# Reading a nanobody interface on a Pseudomonas acetyltransferase, one substitution at a time

The surface this nanobody covers is mixed: greasy side chains on the strands of a sheet, a few exposed aromatic and aliphatic residues on loops, and charged residues of both signs scattered between them. It belongs to an N-acetyltransferase domain-containing protein from Pseudomonas, a family whose members move an acetyl group from acetyl-coenzyme A onto an amine. Everything said here about structure or binding is computed, and none of it is an experimental finding.

Target sequence: MLALHTEQLYFRTMVESDWPLFLRLHSEPQTMQFVFGEIAEEQIRKGFDHRLPAWTPQSEHWLCLVVVDKASEQELGVSGFRILSPGHAEVGTLLLPEFQGKGFGTESRRAIIDYAAAIGLESLESTVTDGNIASCKVLEKCGFVFERRVPHAYQIGDQWFDDLIYQLRLT

Starting nanobody: QVQLQESGGGLVQAGGSLRLSCVASGRTFDLRRLVWFRQAPGKERKFVAAISRKTTRYAESVKGRFTISRDNAKNTVHLQMNSLKPEDTAVYYCHSEFANGFVDYWGKGTQVTVSS

In silico complex, binder last:
């Protein structure tokens, strides 16, 4: 079990009974407004199943941790990272709408950064859709620096969206 | 919206070669990782190879035999499989991940059968 916690939060590995949380996170319009549009439930389920095997630094799937409020025991969302190459990972976080804008994103990101550093990662990357100001602010508060723009990164309906790539060096 | 389609599977004798393709629509590969997984009957799905902006990666069991590459102009990723062995028999899936939502896209898979 990961010994990962902050002042208000603790983190645990995702298990089968977390399917309703994972499904809700991928079905909420407010949460998904900057993530590929609507996603078929079948595809969401495959992604969920892909993250259930035990994670090690050699895994090819996401480390996917459930973010839990210590005081209320409410599950707020998921956070973690995926190894892209030796020493380098991509981080990600999804929070339920009712827990956004309350500092939980920043607090959870800092914990993930600390864990990544503790296991010897050298750098982190995060991708944010252009226009997602709140996510950019969380990244900047955590020390990430804008690196580059990816034009036409993905499409929702007839509209293309750009991605912004942020980097954080740990070493 | 994002769709992945595999092709190029089939029946081949041990020692032979096949070239798999995965065509993507609705996104670019430049900053996204595309991964080949395979699943033999009754087994768990296993990593085969990955290509990302910075690197390629291979499972130890396929190093030196398989090569992953991409054609960004066509949003296509290829898996060249040489020196095939019966243990390479599986359904091969292409898979793309996006960090911001823990979002996965899986293709339908393409069957590869290697006869001894």
């Amino acid at each position: 079990m990961l010994a990962l916690h902050t002042e208000q939060l603790y983190f645990r590995t995702m298990v089968e009974s977390d399917w309703p949380l994972f499904l809700r996170l991928h079905s909420e319009p407010q949460t998904m407004q900057f993530v590929f549009g609507e996603i078929a439930e079948e595809q969401i389920r495959k992604g969920f199943d892909h993250r259930l095997p035990a994670w090690t630094p050699q895994s090819e799937h996401w480390l996917c941790l459930v973010v839990v409020d210590k005081a209320s025991e409410q599950e707020l969302g998921v956070s973690g990272f995926r190894i892209l190459s030796p020493g380098h990972a991509e981080v990600g976080t999804l929070l339920l709408p009712e827990f956004q804008g309350k500092g939980f994103g920043t607090e959870s990101r800092r914990a993930i950064i600390d864990y990544a550093a503790a296991i010897g990662l050298e750098s982190l990357e995060s991708t944010v859709t252009d226009g997602n100001i709140a996510s950019c602010k969380v990244l900047e508060k955590c020390g990430f620096v804008f690196e580059r723009r990816v034009p036409h990164a993905y499409q929702i309906g007839d509209q293309w969206f750009d991605d912004l790539i942020y980097q954080l060096r740990l070493t | 919206q994002v769709q992945l389609q595999e092709s190029g599977g089939g029946l081949v004798q041990a020692g032979g070669s096949l070239r798999l393709s995965c065509v993507a629509s609705g996104r670019t590969f430049d900053l996204r990782r595309l991964v080949w997984f395979r699943q033999a009957p009754g087994k768990e799905r296993k990593f085969v190879a990955a290509i990302s902006r910075k690197t390629t990666r291979y499972a130890e069991s396929v190093k030196g035999r398989f090569t992953i590459s991409r054609d960004n102009a066509k949003n296509t990723v290829h898996l060249q499989m040489n020196s095939l062995k019966p243990e390479d028999t599986a359904v091969y899936y292409c898979h793309s991940e996006f960090a911001n939502g823990f979002v996965d896209y899986w293709g339908k898979g393409t069957q590869v059968t290697v006869s001894s």

Residues are numbered sequentially along each chain, so the binder's numbers don't follow an antibody scheme.

In the starting model, CDR3 reaches deepest. Binder F102 sits over target W62, C64, V78 and L94, while binder E97 pairs with target R82 and binder D104 with target R51. CDR1 and CDR2 lie over the strand carrying target R82, I83, L84 and S85, with target E60 close by. Framework residues join in too: binder W106 packs on target K46 and H50, and binder V2 on target F36.

Each mutant below carries one substitution and is compared with the reference, meaning the best design so far. At each one, it's worth guessing the result before reading on.

## F to M at position 102

Position 102 is in CDR3. In the reference, F102 packs on target R51, W62, C64, V78, S79, G92 and L94, and its backbone hydrogen-bonds to target H26.

The mutant scores level with the reference, which stays as it is. M102 keeps the backbone bond to H26 and still packs on W62, V78, G92 and L94. The likely reason is that methionine is also large and hydrophobic, so it suits the same greasy patch even with fewer neighbors.

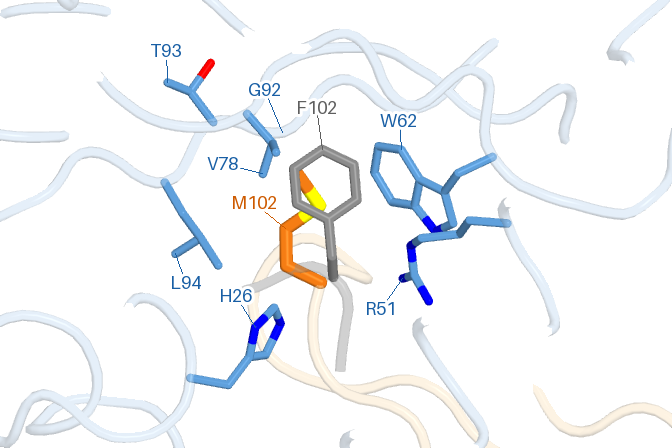
F to M at position 102, with the old side chain in gray, the new one in orange and target residues H26, R51, W62, V78, G92, T93 and L94 in blue. Here and below, any dashes link polar atoms that lie close in one sampled model; the discussion ignores those that don't recur across predictions.

## R to K at position 53

R53, in CDR2, forms salt bridges with target E125 and E147, though it also lies near the like-charged target R148.

This substitution makes no real difference to the score, and the reference is retained. K53 has no lasting contact with the target, even though it has the same charge as arginine. One inference is that the salt bridges of R53 add little to predicted binding, perhaps because R148 offsets part of their attraction.

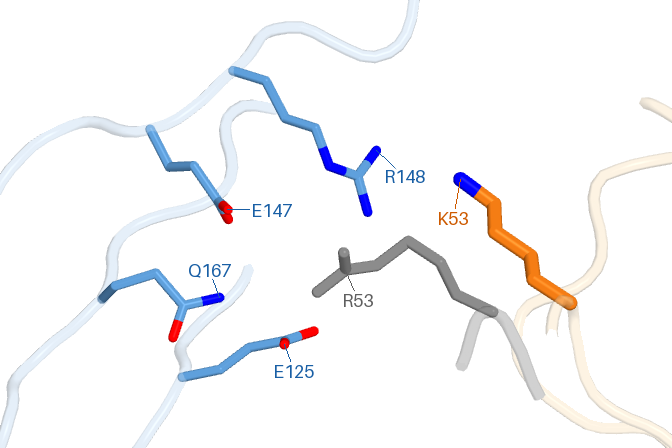
R to K at position 53, shown with target residues E125, E147, R148 and Q167.

## S to F at position 52

Also in CDR2, S52 only brushes target L84. It is a small, polar residue facing a hydrophobic one.

The mutant scores above the reference and replaces it, so F52 is carried forward. The new ring packs on target L84 and H88. Nearby, binder R33 now packs on L84 as well, while binder R57 loses a hydrogen bond to the backbone of target I83. The gain probably comes from a large aromatic side chain covering a surface that serine leaves mostly bare.

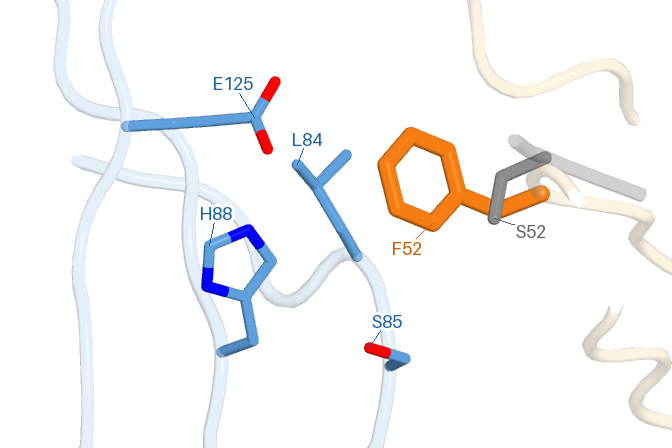
S to F at position 52, shown with target residues L84, S85, H88 and E125.

## R to E at position 33

R33 is in CDR1. It forms a salt bridge with target E60, hydrogen-bonds through its side chain to the backbone of E60, and packs on target L84. It also sits close to target R82, which has the same charge.

Reversing the charge is predicted to impair binding, and R33 stays. E33 does form a salt bridge with R82, but all the contacts with E60 and L84 are gone. A negative side chain can't pair with the acidic E60, and the new bridge apparently doesn't make up for that.

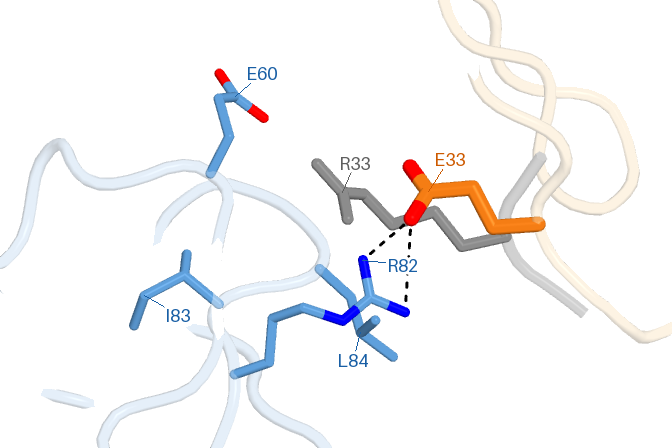
R to E at position 33, shown with target residues E60, R82, I83 and L84.

## F to P at position 52

This returns to the F52 now in the reference, where the ring packs on target L84 and H88.

The proline mutant scores below the reference and is dropped. P52 hardly meets L84 and no longer reaches H88. Binder R33 shifts as well, trading its salt bridge with target E60 for one with target E90. The simplest reading is that proline is too small to replace the phenylalanine ring, though the shift at R33 may contribute.

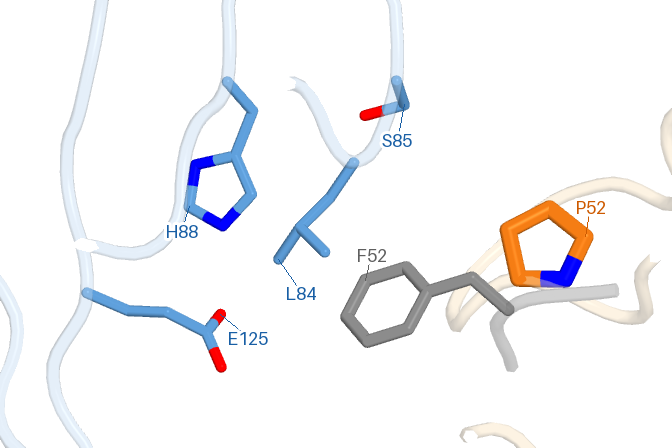
F to P at position 52, shown with target residues L84, S85, H88 and E125.

## R to K at position 33

Here R33 has the same contacts as before: a salt bridge and a backbone-directed hydrogen bond with target E60, packing on target L84, and an uneasy closeness to target R82.

The substitution is predicted to improve binding, and K33 joins F52 in the new reference. K33 keeps the salt bridge with E60 and the packing on L84, and its side chain now hydrogen-bonds to the backbone of target I83. The close approach to R82 no longer appears. Lysine seems to keep the useful positive charge opposite E60 with less repulsion from R82.

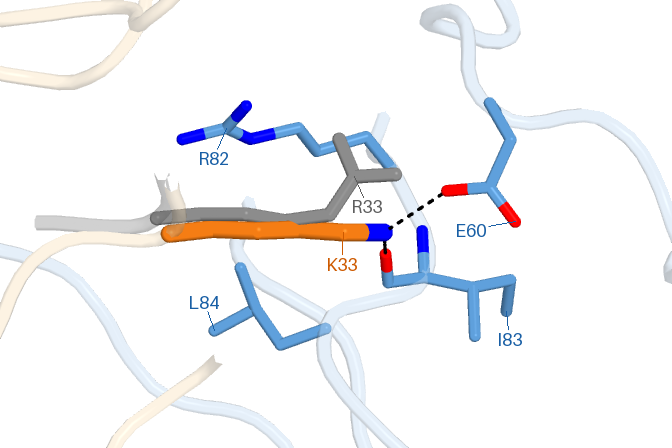
R to K at position 33, shown with target residues E60, R82, I83 and L84.

## Y to N at position 105

Y105 lies near the end of CDR3, where its ring packs on target F36, an exposed aromatic residue on a loop.

The mutant scores below the reference, so Y105 remains. N105 has no lasting contact with the target, and binder R27 also loses its salt bridge with target D163. Asparagine is small and polar, which probably makes it a poor partner for F36.

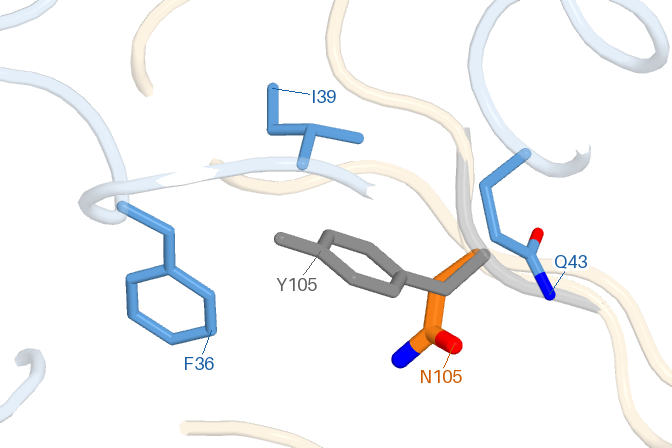
Y to N at position 105, shown with target residues F36, I39 and Q43.

## F to L at position 102

In the current reference, F102 packs on target G92, T93 and L94, with its backbone still hydrogen-bonded to target H26.

Leucine scores about the same as phenylalanine here, and the reference doesn't change. L102 keeps the backbone bond and packs on W62, G92 and L94. As with methionine at this position, one hydrophobic side chain seems able to stand in for another.

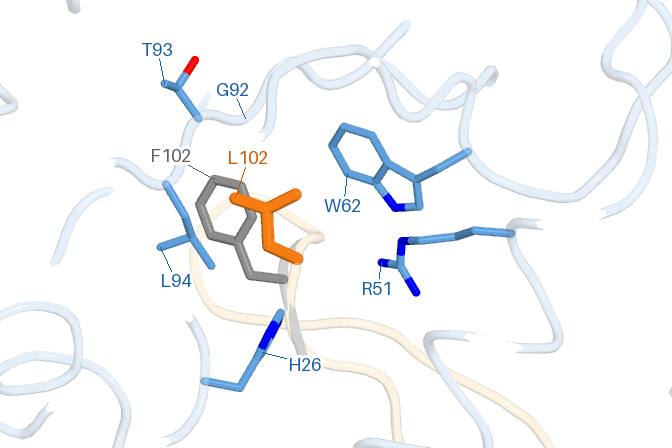
F to L at position 102, shown with target residues H26, R51, W62, G92, T93 and L94.

## L to E at position 31

L31, in CDR1, packs on target R148 and I165.

Swapping this greasy residue for an acid leaves the score essentially unmoved, and L31 is kept. E31 forms a salt bridge with R148 and still packs on target V150 and I165. The attraction between opposite charges may balance whatever is lost in hydrophobic character.

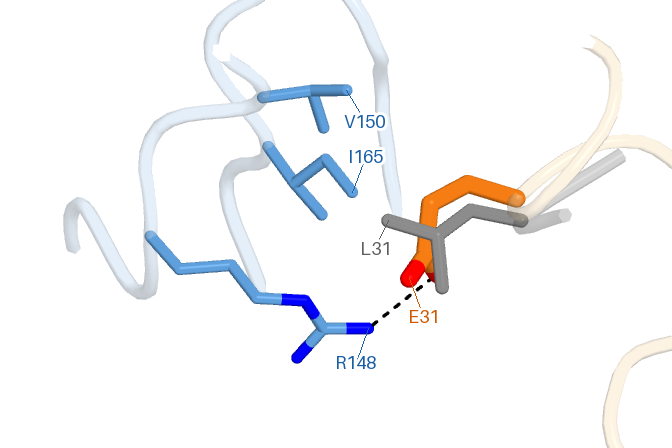
L to E at position 31, shown with target residues R148, V150 and I165.

## F to Y at position 98

F98 is a CDR3 residue that packs on target F36.

The tyrosine mutant ranks alongside the reference without displacing it. Y98 makes many more contacts: it packs on target V35, F36, T127, Y154 and D163, and hydrogen-bonds to T129 and D163. Against that, binder V103 stops packing on V35. The contacts don't explain why such a richer set brings no gain.

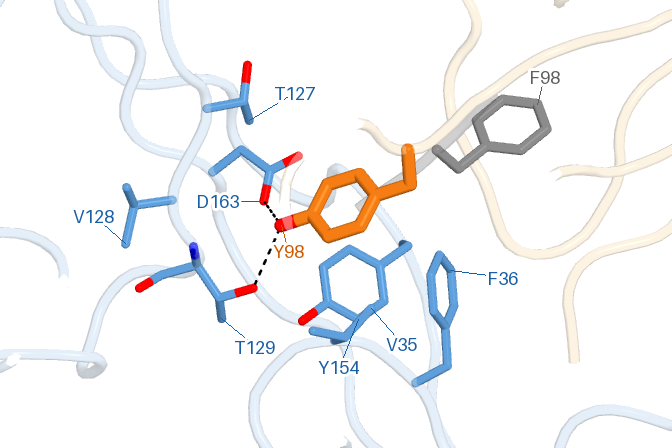
F to Y at position 98, shown with target residues V35, F36, T127, V128, T129, Y154 and D163.

## N to Q at position 100

N100, also in CDR3, only grazes its surroundings: target F34, V91, G92, T127 and V128.

The longer glutamine is predicted to bind about as well as asparagine, so nothing is carried forward. Q100 gains a hydrogen bond to target T129, and the backbone of the neighboring binder residue G101 gains one to target H26. Here too, the added bonds leave the flat result unexplained.

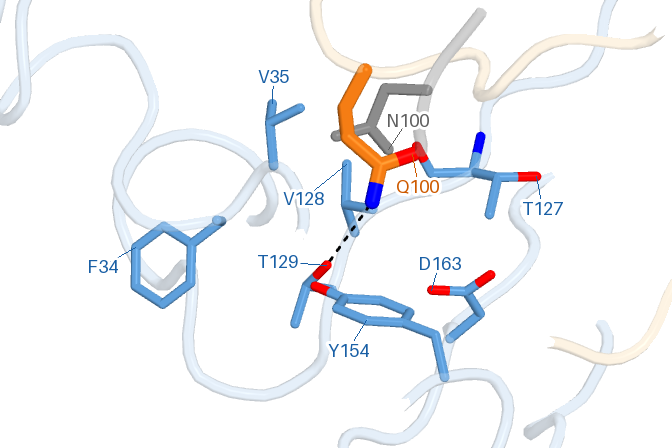
N to Q at position 100, shown with target residues F34, V35, T127, V128, T129, Y154 and D163.

## T to D at position 28

T28 belongs to CDR1 and meets the target through its backbone, which hydrogen-bonds to the backbone of target A153.

The mutant scores below the reference, and T28 stays. That backbone bond is gone, and D28 sits near target D163, which is also negative. Binder R27 loses its own salt bridge with D163, and binder E97 loses one with target R51. Repulsion between the two acids is a plausible cause.

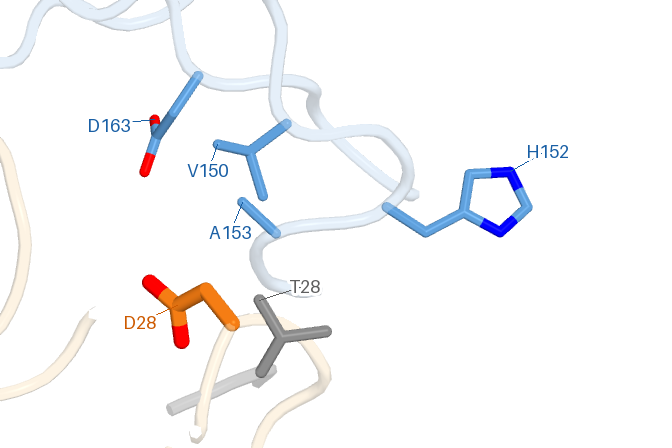
T to D at position 28, shown with target residues V150, H152, A153 and D163.

## F to Y at position 52

The reference ring at position 52 packs on target L84 and H88. Tyrosine keeps that ring and adds a hydroxyl group.

The result is a tie, and F52 remains. Y52 packs on the same two residues and hydrogen-bonds to target H88 and E125. It may be the ring that matters most here, with the extra polar contacts adding nothing visible to the prediction.

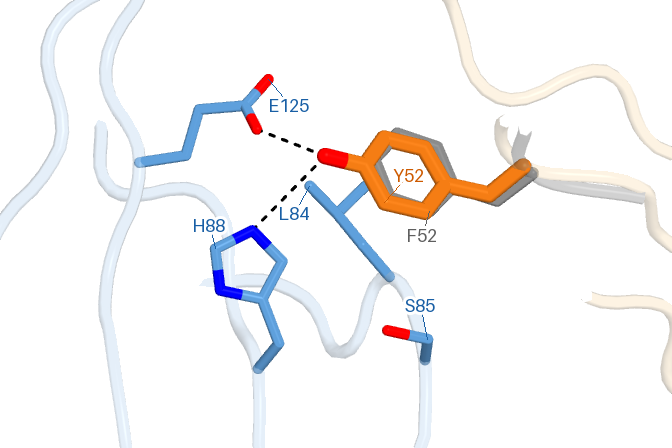
F to Y at position 52, shown with target residues L84, S85, H88 and E125.

## F to I at position 52

The same F52 is now replaced by a side chain that is hydrophobic but not aromatic.

The mutant scores far below the reference, a large drop. I52 still packs on target L84 but loses H88. Elsewhere, binder K33 loses its salt bridge with target E60, and binder E97 loses the one with target R51. Isoleucine probably lacks the reach of an aromatic ring, but losing H88 alone doesn't clearly account for so large a fall.

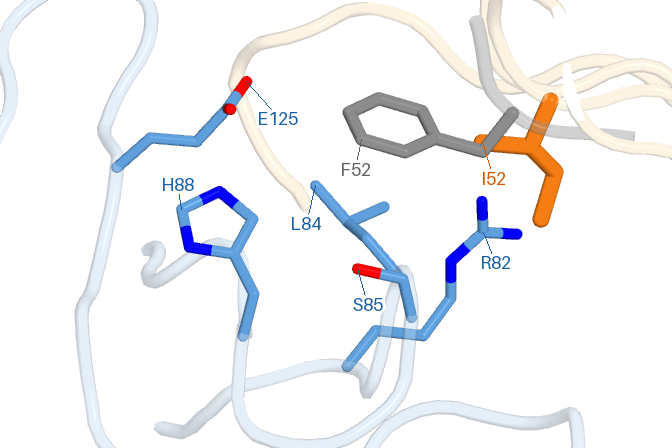
F to I at position 52, shown with target residues R82, L84, S85, H88 and E125.

## F to M at position 98

F98 again starts out packed on target F36.

Methionine neither raises nor lowers the score appreciably, and the reference holds. M98 packs on target V35 and Y154 instead of F36. This part of the target offers several hydrophobic and aromatic neighbors, so a flexible greasy side chain can plausibly settle among them.

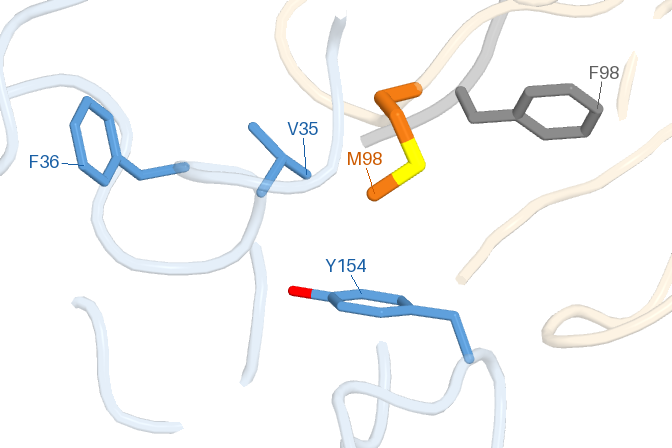
F to M at position 98, shown with target residues V35, F36 and Y154.

## F to M at position 102, in the current reference

This substitution appeared earlier, but the reference now carries F52 and K33. F102 packs on target G92, T93 and L94, with its backbone bonded to target H26.

The outcome is again a draw, and F102 stays. M102 packs on W62, V78 and G92, and its backbone hydrogen-bonds to both H26 and R51. The earlier inference still fits: a sizeable hydrophobic side chain is enough.

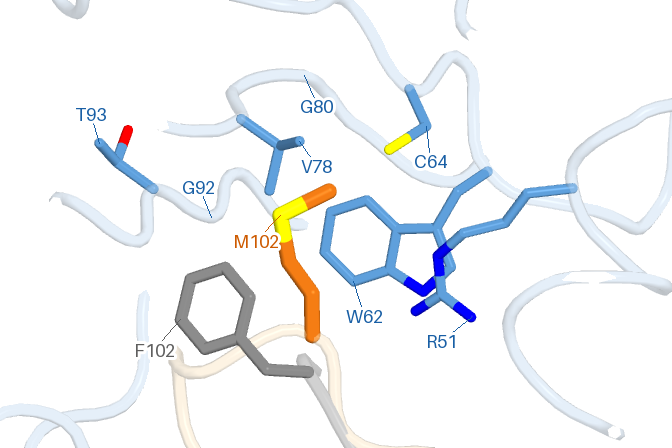
F to M at position 102 in the current reference, shown with target residues R51, W62, C64, V78, G80, G92 and T93.

## T to Y at position 55

T55, in CDR2, makes a small contact with target S85.

The tyrosine mutant scores above the reference and takes its place. Y55 packs on S85 and also on target P86, while binder L31 stops packing on target I165. The probable benefit is size: a broad aromatic side chain covers more of this edge than threonine does, and aromatic rings commonly pack well on proline.

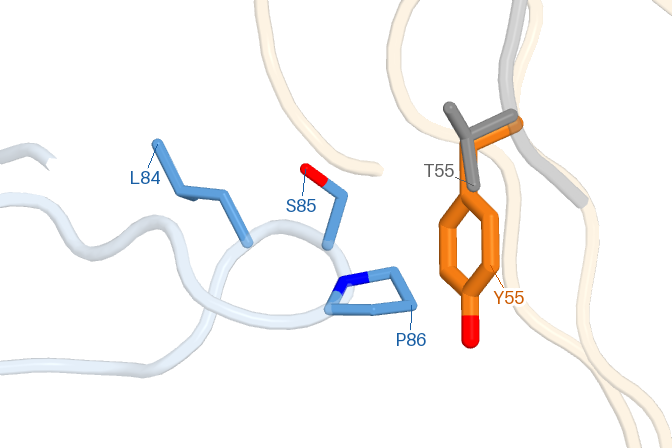
T to Y at position 55, shown with target residues L84, S85 and P86.

## The best design overall

The best design is this last mutant, which combines F52, K33 and Y55. It is predicted to bind far better than the starting nanobody, and its modelled interface is confident.

Final nanobody: QVQLQESGGGLVQAGGSLRLSCVASGRTFDLRKLVWFRQAPGKERKFVAAIFRKYTRYAESVKGRFTISRDNAKNTVHLQMNSLKPEDTAVYYCHSEFANGFVDYWGKGTQVTVSS

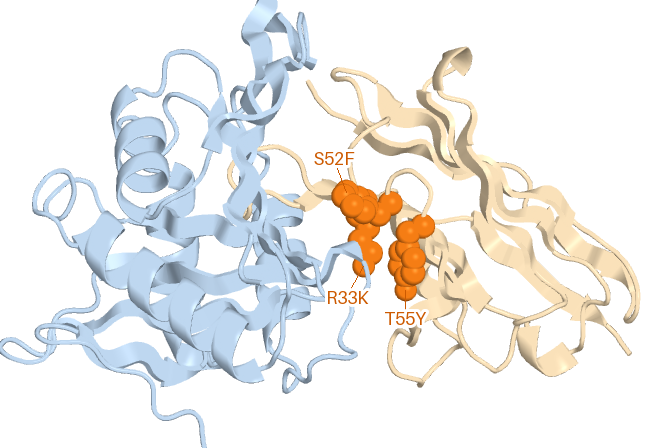
The whole final complex, with the target in pale blue, the binder in pale orange and the side chains that differ from the start as orange spheres.

## What this target wants from a binder

The predictions favor an aromatic residue at binder position 52, over target L84 and H88. Phenylalanine and tyrosine score alike, serine and proline score lower, and isoleucine scores far lower, so being hydrophobic is not enough there. Next to it, position 55 favors tyrosine over threonine, against target S85 and P86.

Position 33 needs a positive charge facing target E60. Lysine is favored over arginine, and glutamate is the choice to avoid. At position 105, an aromatic side chain suits target F36 better than a small polar one. Position 28 should not carry an acid so close to target D163.

Other positions are more forgiving. Position 102 accepts phenylalanine, methionine or leucine over the greasy strands, though no polar residue was tried. Position 98 accepts phenylalanine, tyrosine or methionine. Single swaps at 31, 53 and 100 also leave the score level, and several show that a new hydrogen bond or salt bridge doesn't by itself raise it.

The three gains were added in sequence, each judged in the presence of those before it, so their separate effects in the starting nanobody remain uncertain for K33 and Y55. The contacts of binder E97, D104 and W106 look substantial in the model, but no substitution tests them. Keeping them is a cautious choice, not a demonstrated need.